# Antibody Fv variants against a bacterial nitroreductase domain-containing protein

The target is a bacterial nitroreductase domain-containing protein.

Target sequence: MADHSERERNKARKRVNDHMSRYLKSGGEDGHIWGGAPTLLLTTIGRESGNPNTTPLIYGRDGNHYILVASRSGAPRNPGWYRNLSKTPDVEIQIKTCHVPARARTATPEEKPALWSIMANIWPPFLEYQSRTDRDIPVVVLEVKR

Starting Fv, numbered sequentially along each chain: VH: QVQLQESGPGLVKPSETLSLTCTVSGFSLKYLSIHWVRQAPGKGLEWLGVIFAVSETSYNTPFTSRLTISVDTSKNQFSLKLSSVTAADTAVYYCARLDLGEFDHWGQGTLVTVSS VL: EIVLTQSPDFQSVTPKEKVTITCRASQSVDSLLHWYQQKPDQSPKLLIKHASELLSGIPSRFSGSGSGTDFTLTINSLEAEDAATYYCQQSLDIPYTFGQGTKLEIK

Structure prediction before any mutation:
């Protein structure tokens, strides 16, 4: 029998898979808005496997850039998708039916406060996630490739 | 200084479209969002929806088929359109600025009455 | 949808008394709970943000407490100008929701 932490990880994985399945089946009509916030599908290259991995994420915009928060609900370690794009920064996003190639980077300490404000105004629970962890939650900037 | 002001017709006929504008000044639209909230006479506050970026909207569930929120950043104007109105849509309509989860500035409100 | 239930719905109060208004959430909203005052024919006015943070310019007789599901707004020594309707609001999840309101009147 899985321990309590294993059960919680399995529940989280199932919620992500259900969200992604609804998103893909509907072309984004189901799942683009999640908990009232806009979401996209991010595809990263697995840092060990080399295989594509796709994850639904709340996003914001700053001009032509897309903004993500590597919060993992305040968990003590960075999410896998953040670790993937730190190794392989060429990623793809899907917004509804549109697929957009992008290059990821972590926001600098100078730009993070403004980008964090954008994201916390889209999804105020990010404030609580930061309070749950000593990890400085990364903000990711996706720059659209030409 | 932060200012928000609603405007639009005070009387709308049933089955027609209610159309309102919120003009804002004194802060950057890049970082903060404008939400629409209404209050029927003698009743409480009801959140209607928001536009996050130029095109990303979120609406309260009962309004998803009738509500359109848009923004014209060149004019610092937000628009609300509610189609197929009934007497139940009679309310004071507010625009309000969200700052980290709380509505720190509100417009004065504009009463819209739905009556033939 | 997160339901916020305020208590009491209405209270007639004497100046200088301590008034307590509660807000209960149908699920945890962490500290993402805010309090507003609305006087007749006026827009709501934010008093307290994030459960307990008093806004600049709000009299110190107002205070807020709580986290999770149970929250309290306290007016330590009621003034006549405090006659109004008070609302709690959560920002954990969209749709954002308000309590049904608590109306305070002066005896």
């Amino acid at each position: 029998m899985a321990d309590h932490s294993e059960r919680e990880r399995n529940k989280a994985r199932k919620r992500v898979n259900d969200h992604m399945s609804r998103y893909l089946k509907s072309g984004g009509e189901d799942g683009h808005i999640w908990g009232g916030a806009p979401t996209l599908l991010l595809t990263t290259i697995g840092r060990e496997s080399g295989n594509p991995n796709t994850t639904p994420l709340i996003y914001g915009r700053d001009g032509n850039h897309y903004i993500l928060v590597a919060s993992r609900s305040g968990a003590p370690r960075n999410p896998g998708w953040y670790r993937n794009l730190s190794k392989t920064p060429d990623v793809e996003i899907q917004i509804k039916t549109c697929h957009v190639p992008a290059r990821a980077r972590t926001a600098t300490p100078e730009e993070k406060p403004a980008l964090w404000s954008i994201m916390a105004n889209i999804w105020p629970p990010f404030l609580e996630y930061q309070s749950r962890t000593d990890r400085d939650i990364p903000v990711v900037v996706l720059e659209v490739k030409r | 200084q932060v200012q928000l002001q609603e405007s639009g017709p005070g009387l709308v006929k049933p089955s027609e479209t209610l159309s309102l504008t919120c003009t804002v000044s004194g802060f950057s639209l890049k970082y903060l969002s404008i939400h629409w909230v209404r209050q029927a006479p003698g009743k409480g506050l009801e959140w209607l929806g928001v536009i996050f970026a130029v095109s990303e909207t979120s609406y309260n569930t009962p309004f998803t088929s009738r509500l359109t929120i848009s923004v014209d950043t060149s004019k610092n104007q937000f628009s609300l359109k509610l189609s197929s109105v009934t007497a139940a849509d009679t309310a004071v309509y507010y625009c309000a600025r969200l700052d980290l989860g709380e509505f720190d500035h509100w417009g004065q409100g504009t009463l819209v009455t739905v009556s033939s | 949808e997160i339901v916020l239930t305020q208590s009491p719905d209405f209270q007639s109060v004497t100046p200088k008394e301590k008034v307590t208004i509660t807000c209960r959430a149908s699920q945890s909203v962490d500290s993402l709970l805010h309090w507003y005052q609305q006087k007749p024919d006026q827009s709501p006015k934010l008093l307290i943000k994030h459960a307990s943070e008093l806004l600049s310019g709000i009299p110190s007789r107002f205070s807020g407490s709580g986290s999770g599901t149970d929250f309290t707004l306290t007016i330590n020594s009621l003034e006549a100008e405090d006659a109004a309707t008070y609302y709690c609001q959560q920002s954990l999840d969209i749709p954002y929701t308000f309590g049904q309101g608590t109306k305070l009147e002066i005896k």

All structures and changes in binding described here are predictions, not measurements.

## Trial 1: heavy K30L and T57L

Heavy K30L with heavy T57L scores far below the starting sequence, which remains the parent sequence. Heavy K30 in CDR-H1 forms a salt bridge with target D62, which leucine cannot do, while heavy T57 in CDR-H2 only grazes target I33. The variant cannot be placed reliably on the target, so the cause of the loss is unresolved.

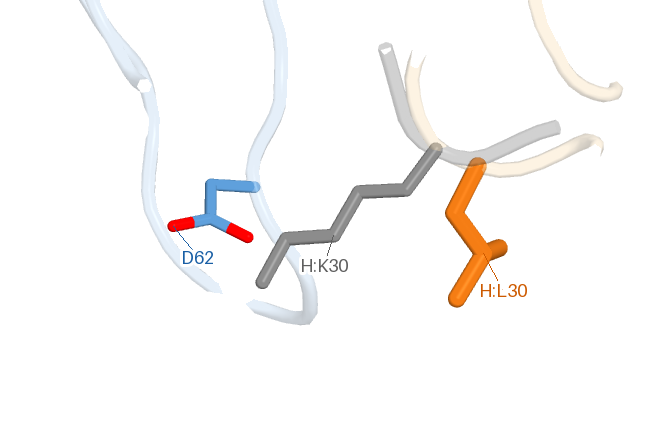
Heavy K30L near target D62, with the variant overlaid on the parent pose, the old side chain gray, the new one orange and the target blue. In every panel, a dashed line is a polar contact in that particular model; a bond that most other predictions lack is treated as absent in the text.

## Trial 2: heavy A53Q

Heavy A53Q gives a large predicted gain and joins the parent sequence. The alanine in CDR-H2 has no consistent contact with the target. Glutamine donates a hydrogen bond to the backbone of target R61 and packs against target R61 and I122. Its length and polar tip probably let it fill unused space while satisfying a backbone carbonyl.

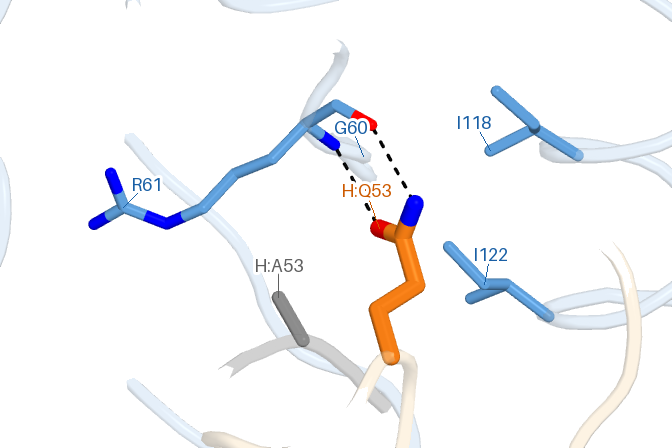
Heavy A53Q with target G60, R61, I118 and I122.

## Trial 3: light D93M

Light D93M scores level with the parent sequence and is not kept. The aspartate in CDR-L3 brushes target G35 and W123, and methionine finds no lasting partner, suggesting that this side chain contributes little.

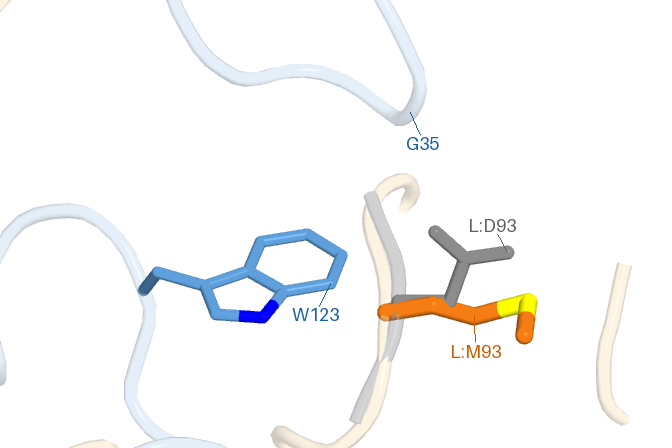
Light D93M with target G35 and W123.

## Trial 4: heavy L100Y and light D30N

Heavy L100Y with light D30N is predicted to be tolerated, without a gain, and neither is carried forward. In CDR-H3, tyrosine retains the leucine's packing against target A120 and L127 and its backbone hydrogen bond to target N121. It adds a hydrogen bond to target S117 and packs against target S117 and N121. In CDR-L1, asparagine gives up a salt bridge to target R132 but removes a negative charge beside target E128.

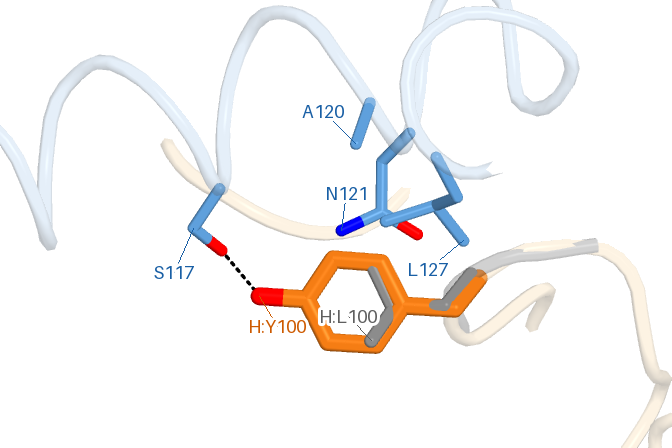
Heavy L100Y with target S117, A120, N121 and L127.

## Trial 5: heavy Y31I and G101M, light L92F

Combining heavy Y31I, heavy G101M and light L92F produces a large predicted loss. In the parent sequence, heavy Y31 rests against target A114 and I118, heavy G101 skims target P124, and light L92 lies on target P125. Larger side chains might crowd these rigid prolines, but the variant has no dependable modelled pose, and no single mutation can be blamed.

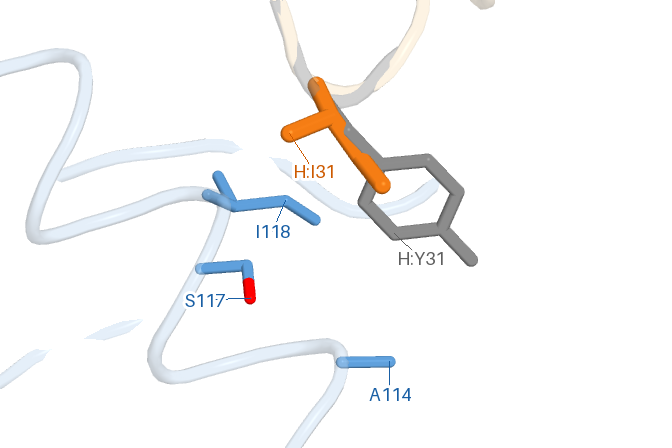
Heavy Y31I with target A114, S117 and I118.

## Trial 6: heavy L32Y and light L55V

Heavy L32Y with light L55V outperforms the parent sequence in silico, and both are kept. Heavy position 32 in CDR-H1 has only marginal contact with target N121 before and after, and light position 55 in CDR-L2 has no steady partner in either form. The contacts do not explain the gain.

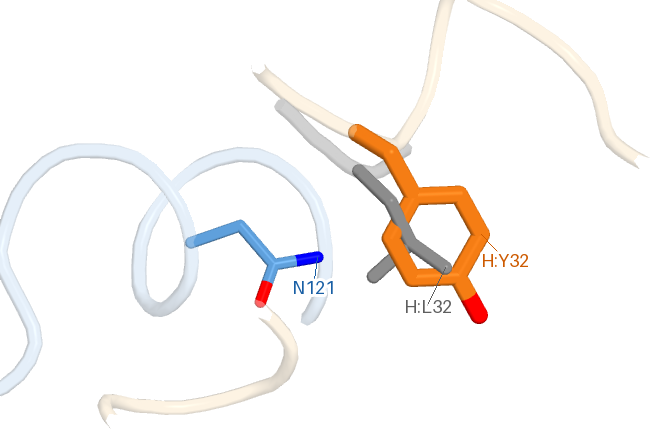
Heavy L32Y with target N121.

## Trial 7: heavy S33T, S55D and E56D

Together, heavy S33T, S55D and E56D are expected to reduce affinity sharply. Heavy E56 in CDR-H2 hydrogen-bonds to target H32 and Y59 and packs against target H32 and P38. In the variant the Fv shifts, and the shorter aspartate pairs with target R13 instead. Heavy position 55 trades a glancing contact with target R61 for one with target S49, and heavy position 33 no longer brushes target N121.

Heavy F52 also leaves target G36 and A37, and heavy Q53 loses its bond to the target backbone. This disruption of CDR-H2 plausibly explains the loss, though the mutation responsible is unknown.

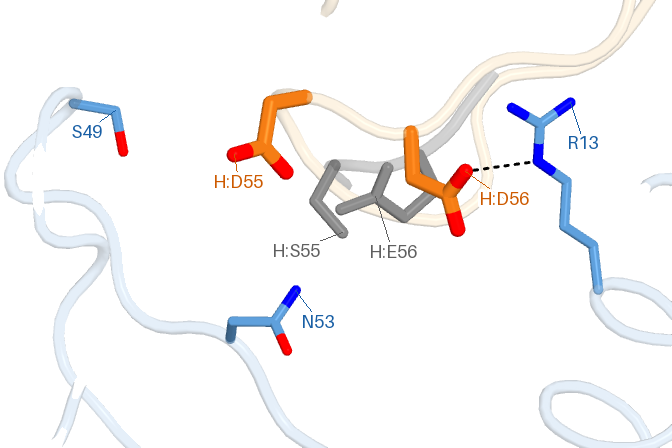
Heavy E56D and S55D with target R13, S49 and N53, with the parent Fv overlaid on the new pose.

## Trial 8: light S91R

Light S91R scores below the parent sequence. The serine in CDR-L3 sits against target P124. Arginine keeps that contact, hydrogen-bonds to the proline's backbone and forms a salt bridge with target E128, while heavy S33 gains a bond to the backbone of target N121. However, heavy L100 loses target A120 and light D30 loses target E128. Accommodating a long, charged side chain may cost more than the new bonds return.

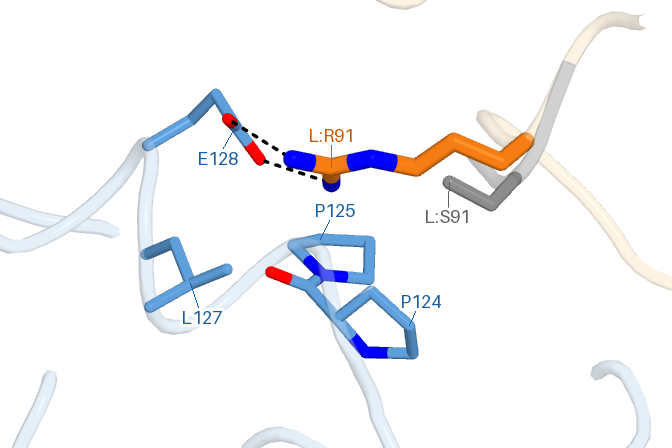
Light S91R with target P124, P125, L127 and E128.

## Trial 9: heavy F52V and L98F

Heavy F52V with heavy L98F is predicted to be damaging. The heavy F52 ring covers target G36, A37, P38 and I122, whereas valine reaches only I122. Nearby, heavy E56 and S58 lose their hydrogen bonds to target Y59 and G36, respectively. Some packing is gained, including heavy F98 in CDR-H3 against target P124. Uncovering the target loop is a likely cause, although the mutations are not tested separately.

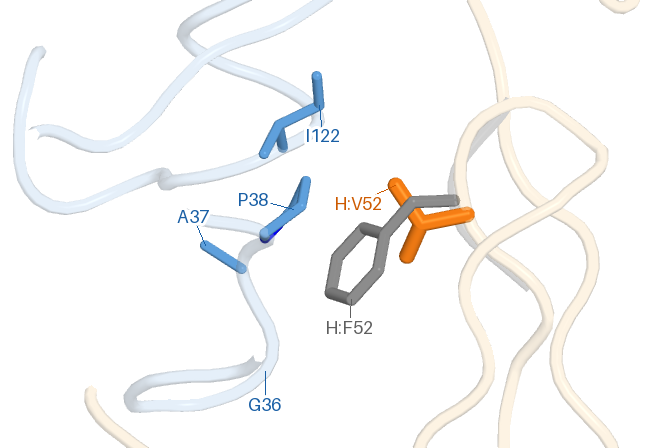
Heavy F52V with target G36, A37, P38 and I122.

## Trial 10: light D30N

Light D30N alone leaves predicted binding essentially unchanged and is not adopted. Asparagine still lies against target E128, though light L32 no longer does. Losing the salt bridge to target R132 may be offset by relief of the repulsion from target E128. This suggests that heavy L100Y in trial 4 is also roughly neutral.

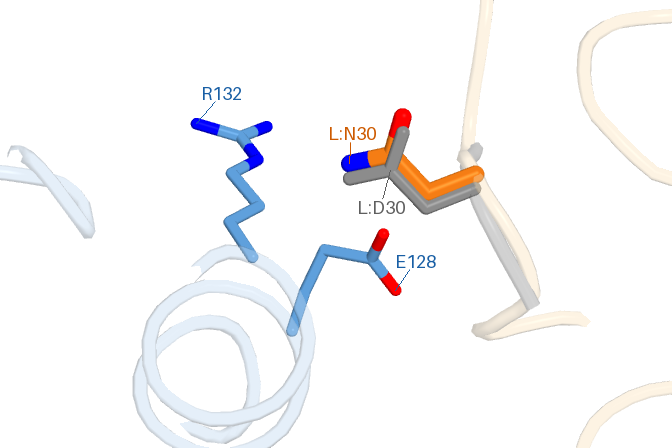
Light D30N with target E128 and R132.

## Trial 11: heavy Y31F, light S91V and I94L

The variant with heavy Y31F, light S91V and light I94L underperforms in silico. Heavy F31 keeps target I118 and the backbone bond to target N121 but loses target A114. Light V91 and L94 still meet target P124 and G36, respectively. Elsewhere, heavy K30, heavy L100 and light L32 lose their respective packing against target I118, A120 and P124, so these modest substitutions may collectively loosen the fit.

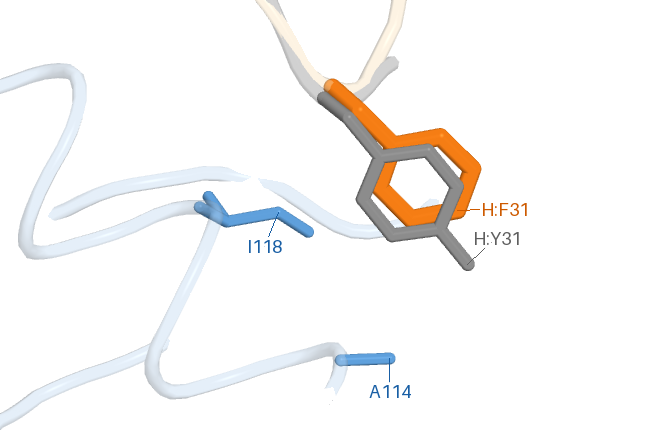
Heavy Y31F with target A114 and I118.

## Trial 12: heavy F52Y and light D30G

Heavy F52Y with light D30G scores about the same as the parent sequence, which stays in place. Tyrosine preserves the ring's packing and adds a hydrogen bond to the backbone of target G36. Glycine removes both the attraction to target R132 and the repulsion from target E128. The result is consistent with either aromatic ring suiting heavy position 52.

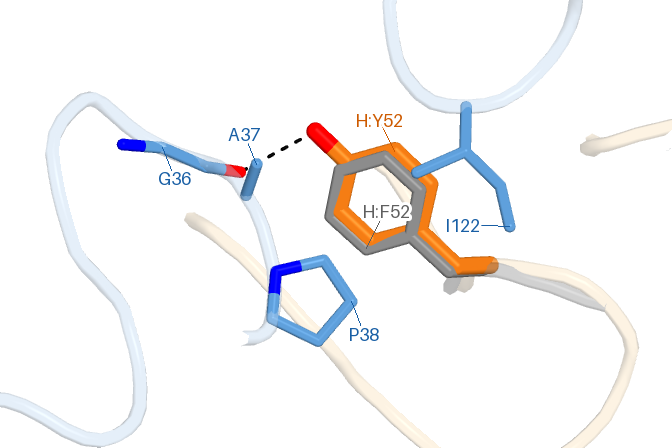
Heavy F52Y with target G36, A37, P38 and I122.

## Trial 13: light Y96M

Light Y96M is predicted to be neutral and is not retained. The tyrosine in CDR-L3 only skims target I122 and P124. Methionine keeps the faint P124 contact, and light I94 picks up target W123. The ring appears dispensable here.

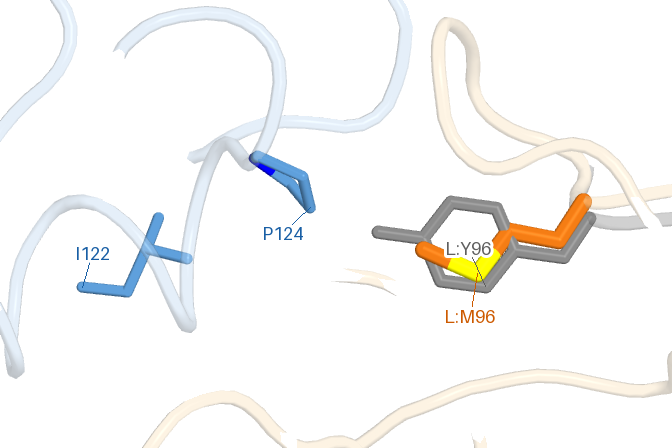
Light Y96M with target I122 and P124.

## Trial 14: light L32F

Light L32F scores far below the parent sequence. Both side chains at this CDR-L1 position pack against target P124, P125 and E128. Although heavy L100 gains target L127, light S91 loses target P124, heavy F52 loses target A37, and heavy S58 stops packing against target G36. The bulkier ring may act as a wedge on the prolines, unsettling both chains.

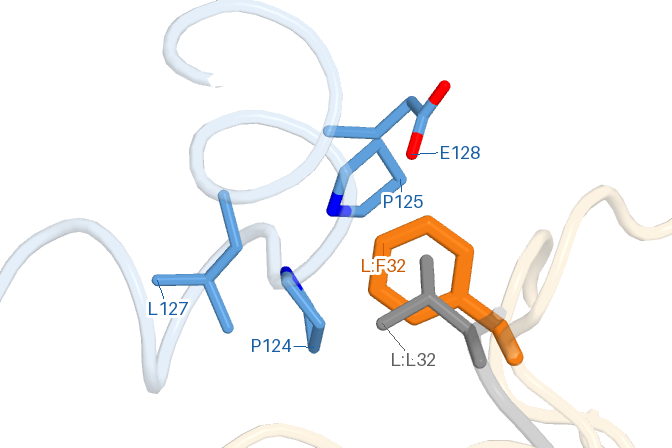
Light L32F with target P124, P125, L127 and E128.

## Trial 15: heavy K30Y, Y31S and E102A

Heavy K30Y, Y31S and E102A together are expected to enhance affinity, and all enter the parent sequence. Heavy Y30 gives up the salt bridge to target D62 and only grazes target R61 and I118. Heavy S31 loses packing against target A114 and I118 but keeps the backbone bond to target N121. Heavy position 102 in CDR-H3 has no steady contact either way. These contacts do not account for the gain, but the lost interactions appear nonessential.

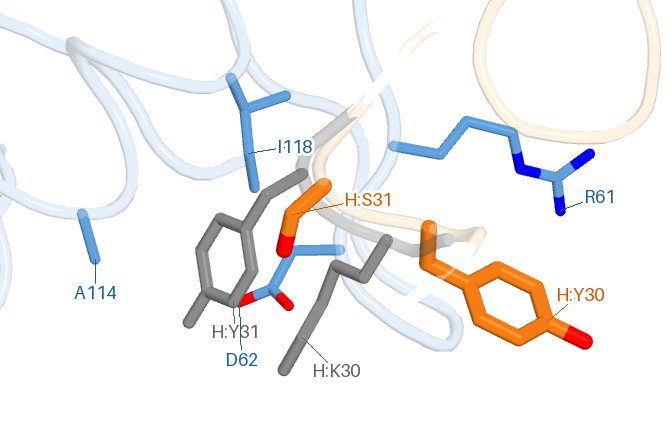
Heavy Y31S and K30Y with target R61, D62, A114 and I118.

## Trial 16: heavy F52K, Q53Y and D99S

Heavy F52K, Q53Y and D99S bring a large predicted loss. They replace the ring covering target G36 to P38, the amide bonded to target R61, and a CDR-H3 aspartate that brushes target N121. No reliable pose emerges, so damage to CDR-H2 is a plausible but unconfirmed explanation.

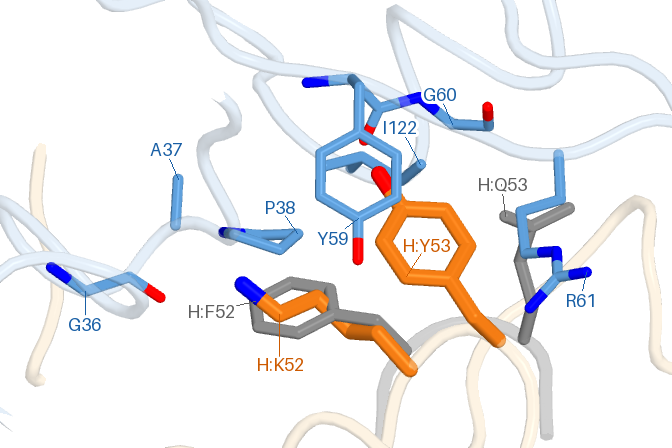
Heavy Q53Y and F52K with target G36 to P38, Y59 to R61 and I122, with the variant overlaid on the parent pose.

## Best-scoring design

The trial 15 variant is the best overall and scores far above the start, with a confidently predicted interface. It carries heavy K30Y, Y31S, L32Y, A53Q and E102A, plus light L55V.

Final sequence: VH: QVQLQESGPGLVKPSETLSLTCTVSGFSLYSYSIHWVRQAPGKGLEWLGVIFQVSETSYNTPFTSRLTISVDTSKNQFSLKLSSVTAADTAVYYCARLDLGAFDHWGQGTLVTVSS VL: EIVLTQSPDFQSVTPKEKVTITCRASQSVDSLLHWYQQKPDQSPKLLIKHASELVSGIPSRFSGSGSGTDFTLTINSLEAEDAATYYCQQSLDIPYTFGQGTKLEIK

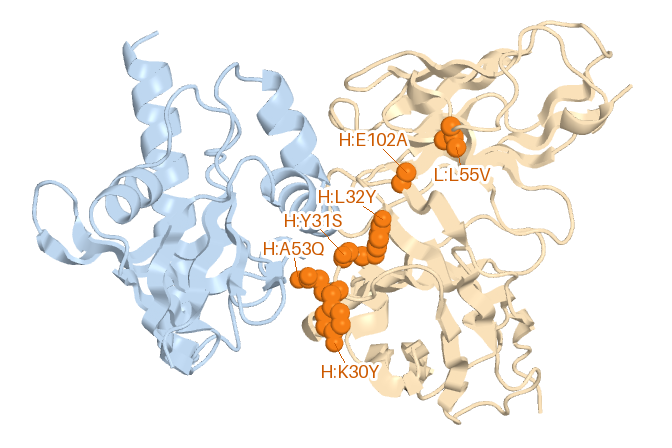
The final complex, with the target pale blue, the Fv pale orange and side chains that differ from the start as orange spheres.

## What the predictions favor

In CDR-H2, the predictions favor phenylalanine or tyrosine at heavy 52, covering target G36 to P38 and I122. Glutamine at heavy 53 reaches the backbone of target R61 and gives the only gain traced to a single mutation. Heavy E56 and S58 supply hydrogen bonds to target H32 and G36. Heavy 31 and 100 hold target N121 through their backbones, and each accepts more than one side chain.

Around target P124 and P125, the favored residues are leucine at light 32 and 92 and a small serine at light 91, although light 92 is changed only in combination. Light 30, 93 and 96 tolerate the substitutions tried.

The predictions argue against extra bulk at light 32 or 91, and against combinations that remove the ring at heavy 52 or shorten heavy E56. Added hydrogen bonds or salt bridges do not by themselves ensure a predicted gain, especially when neighboring packing is lost.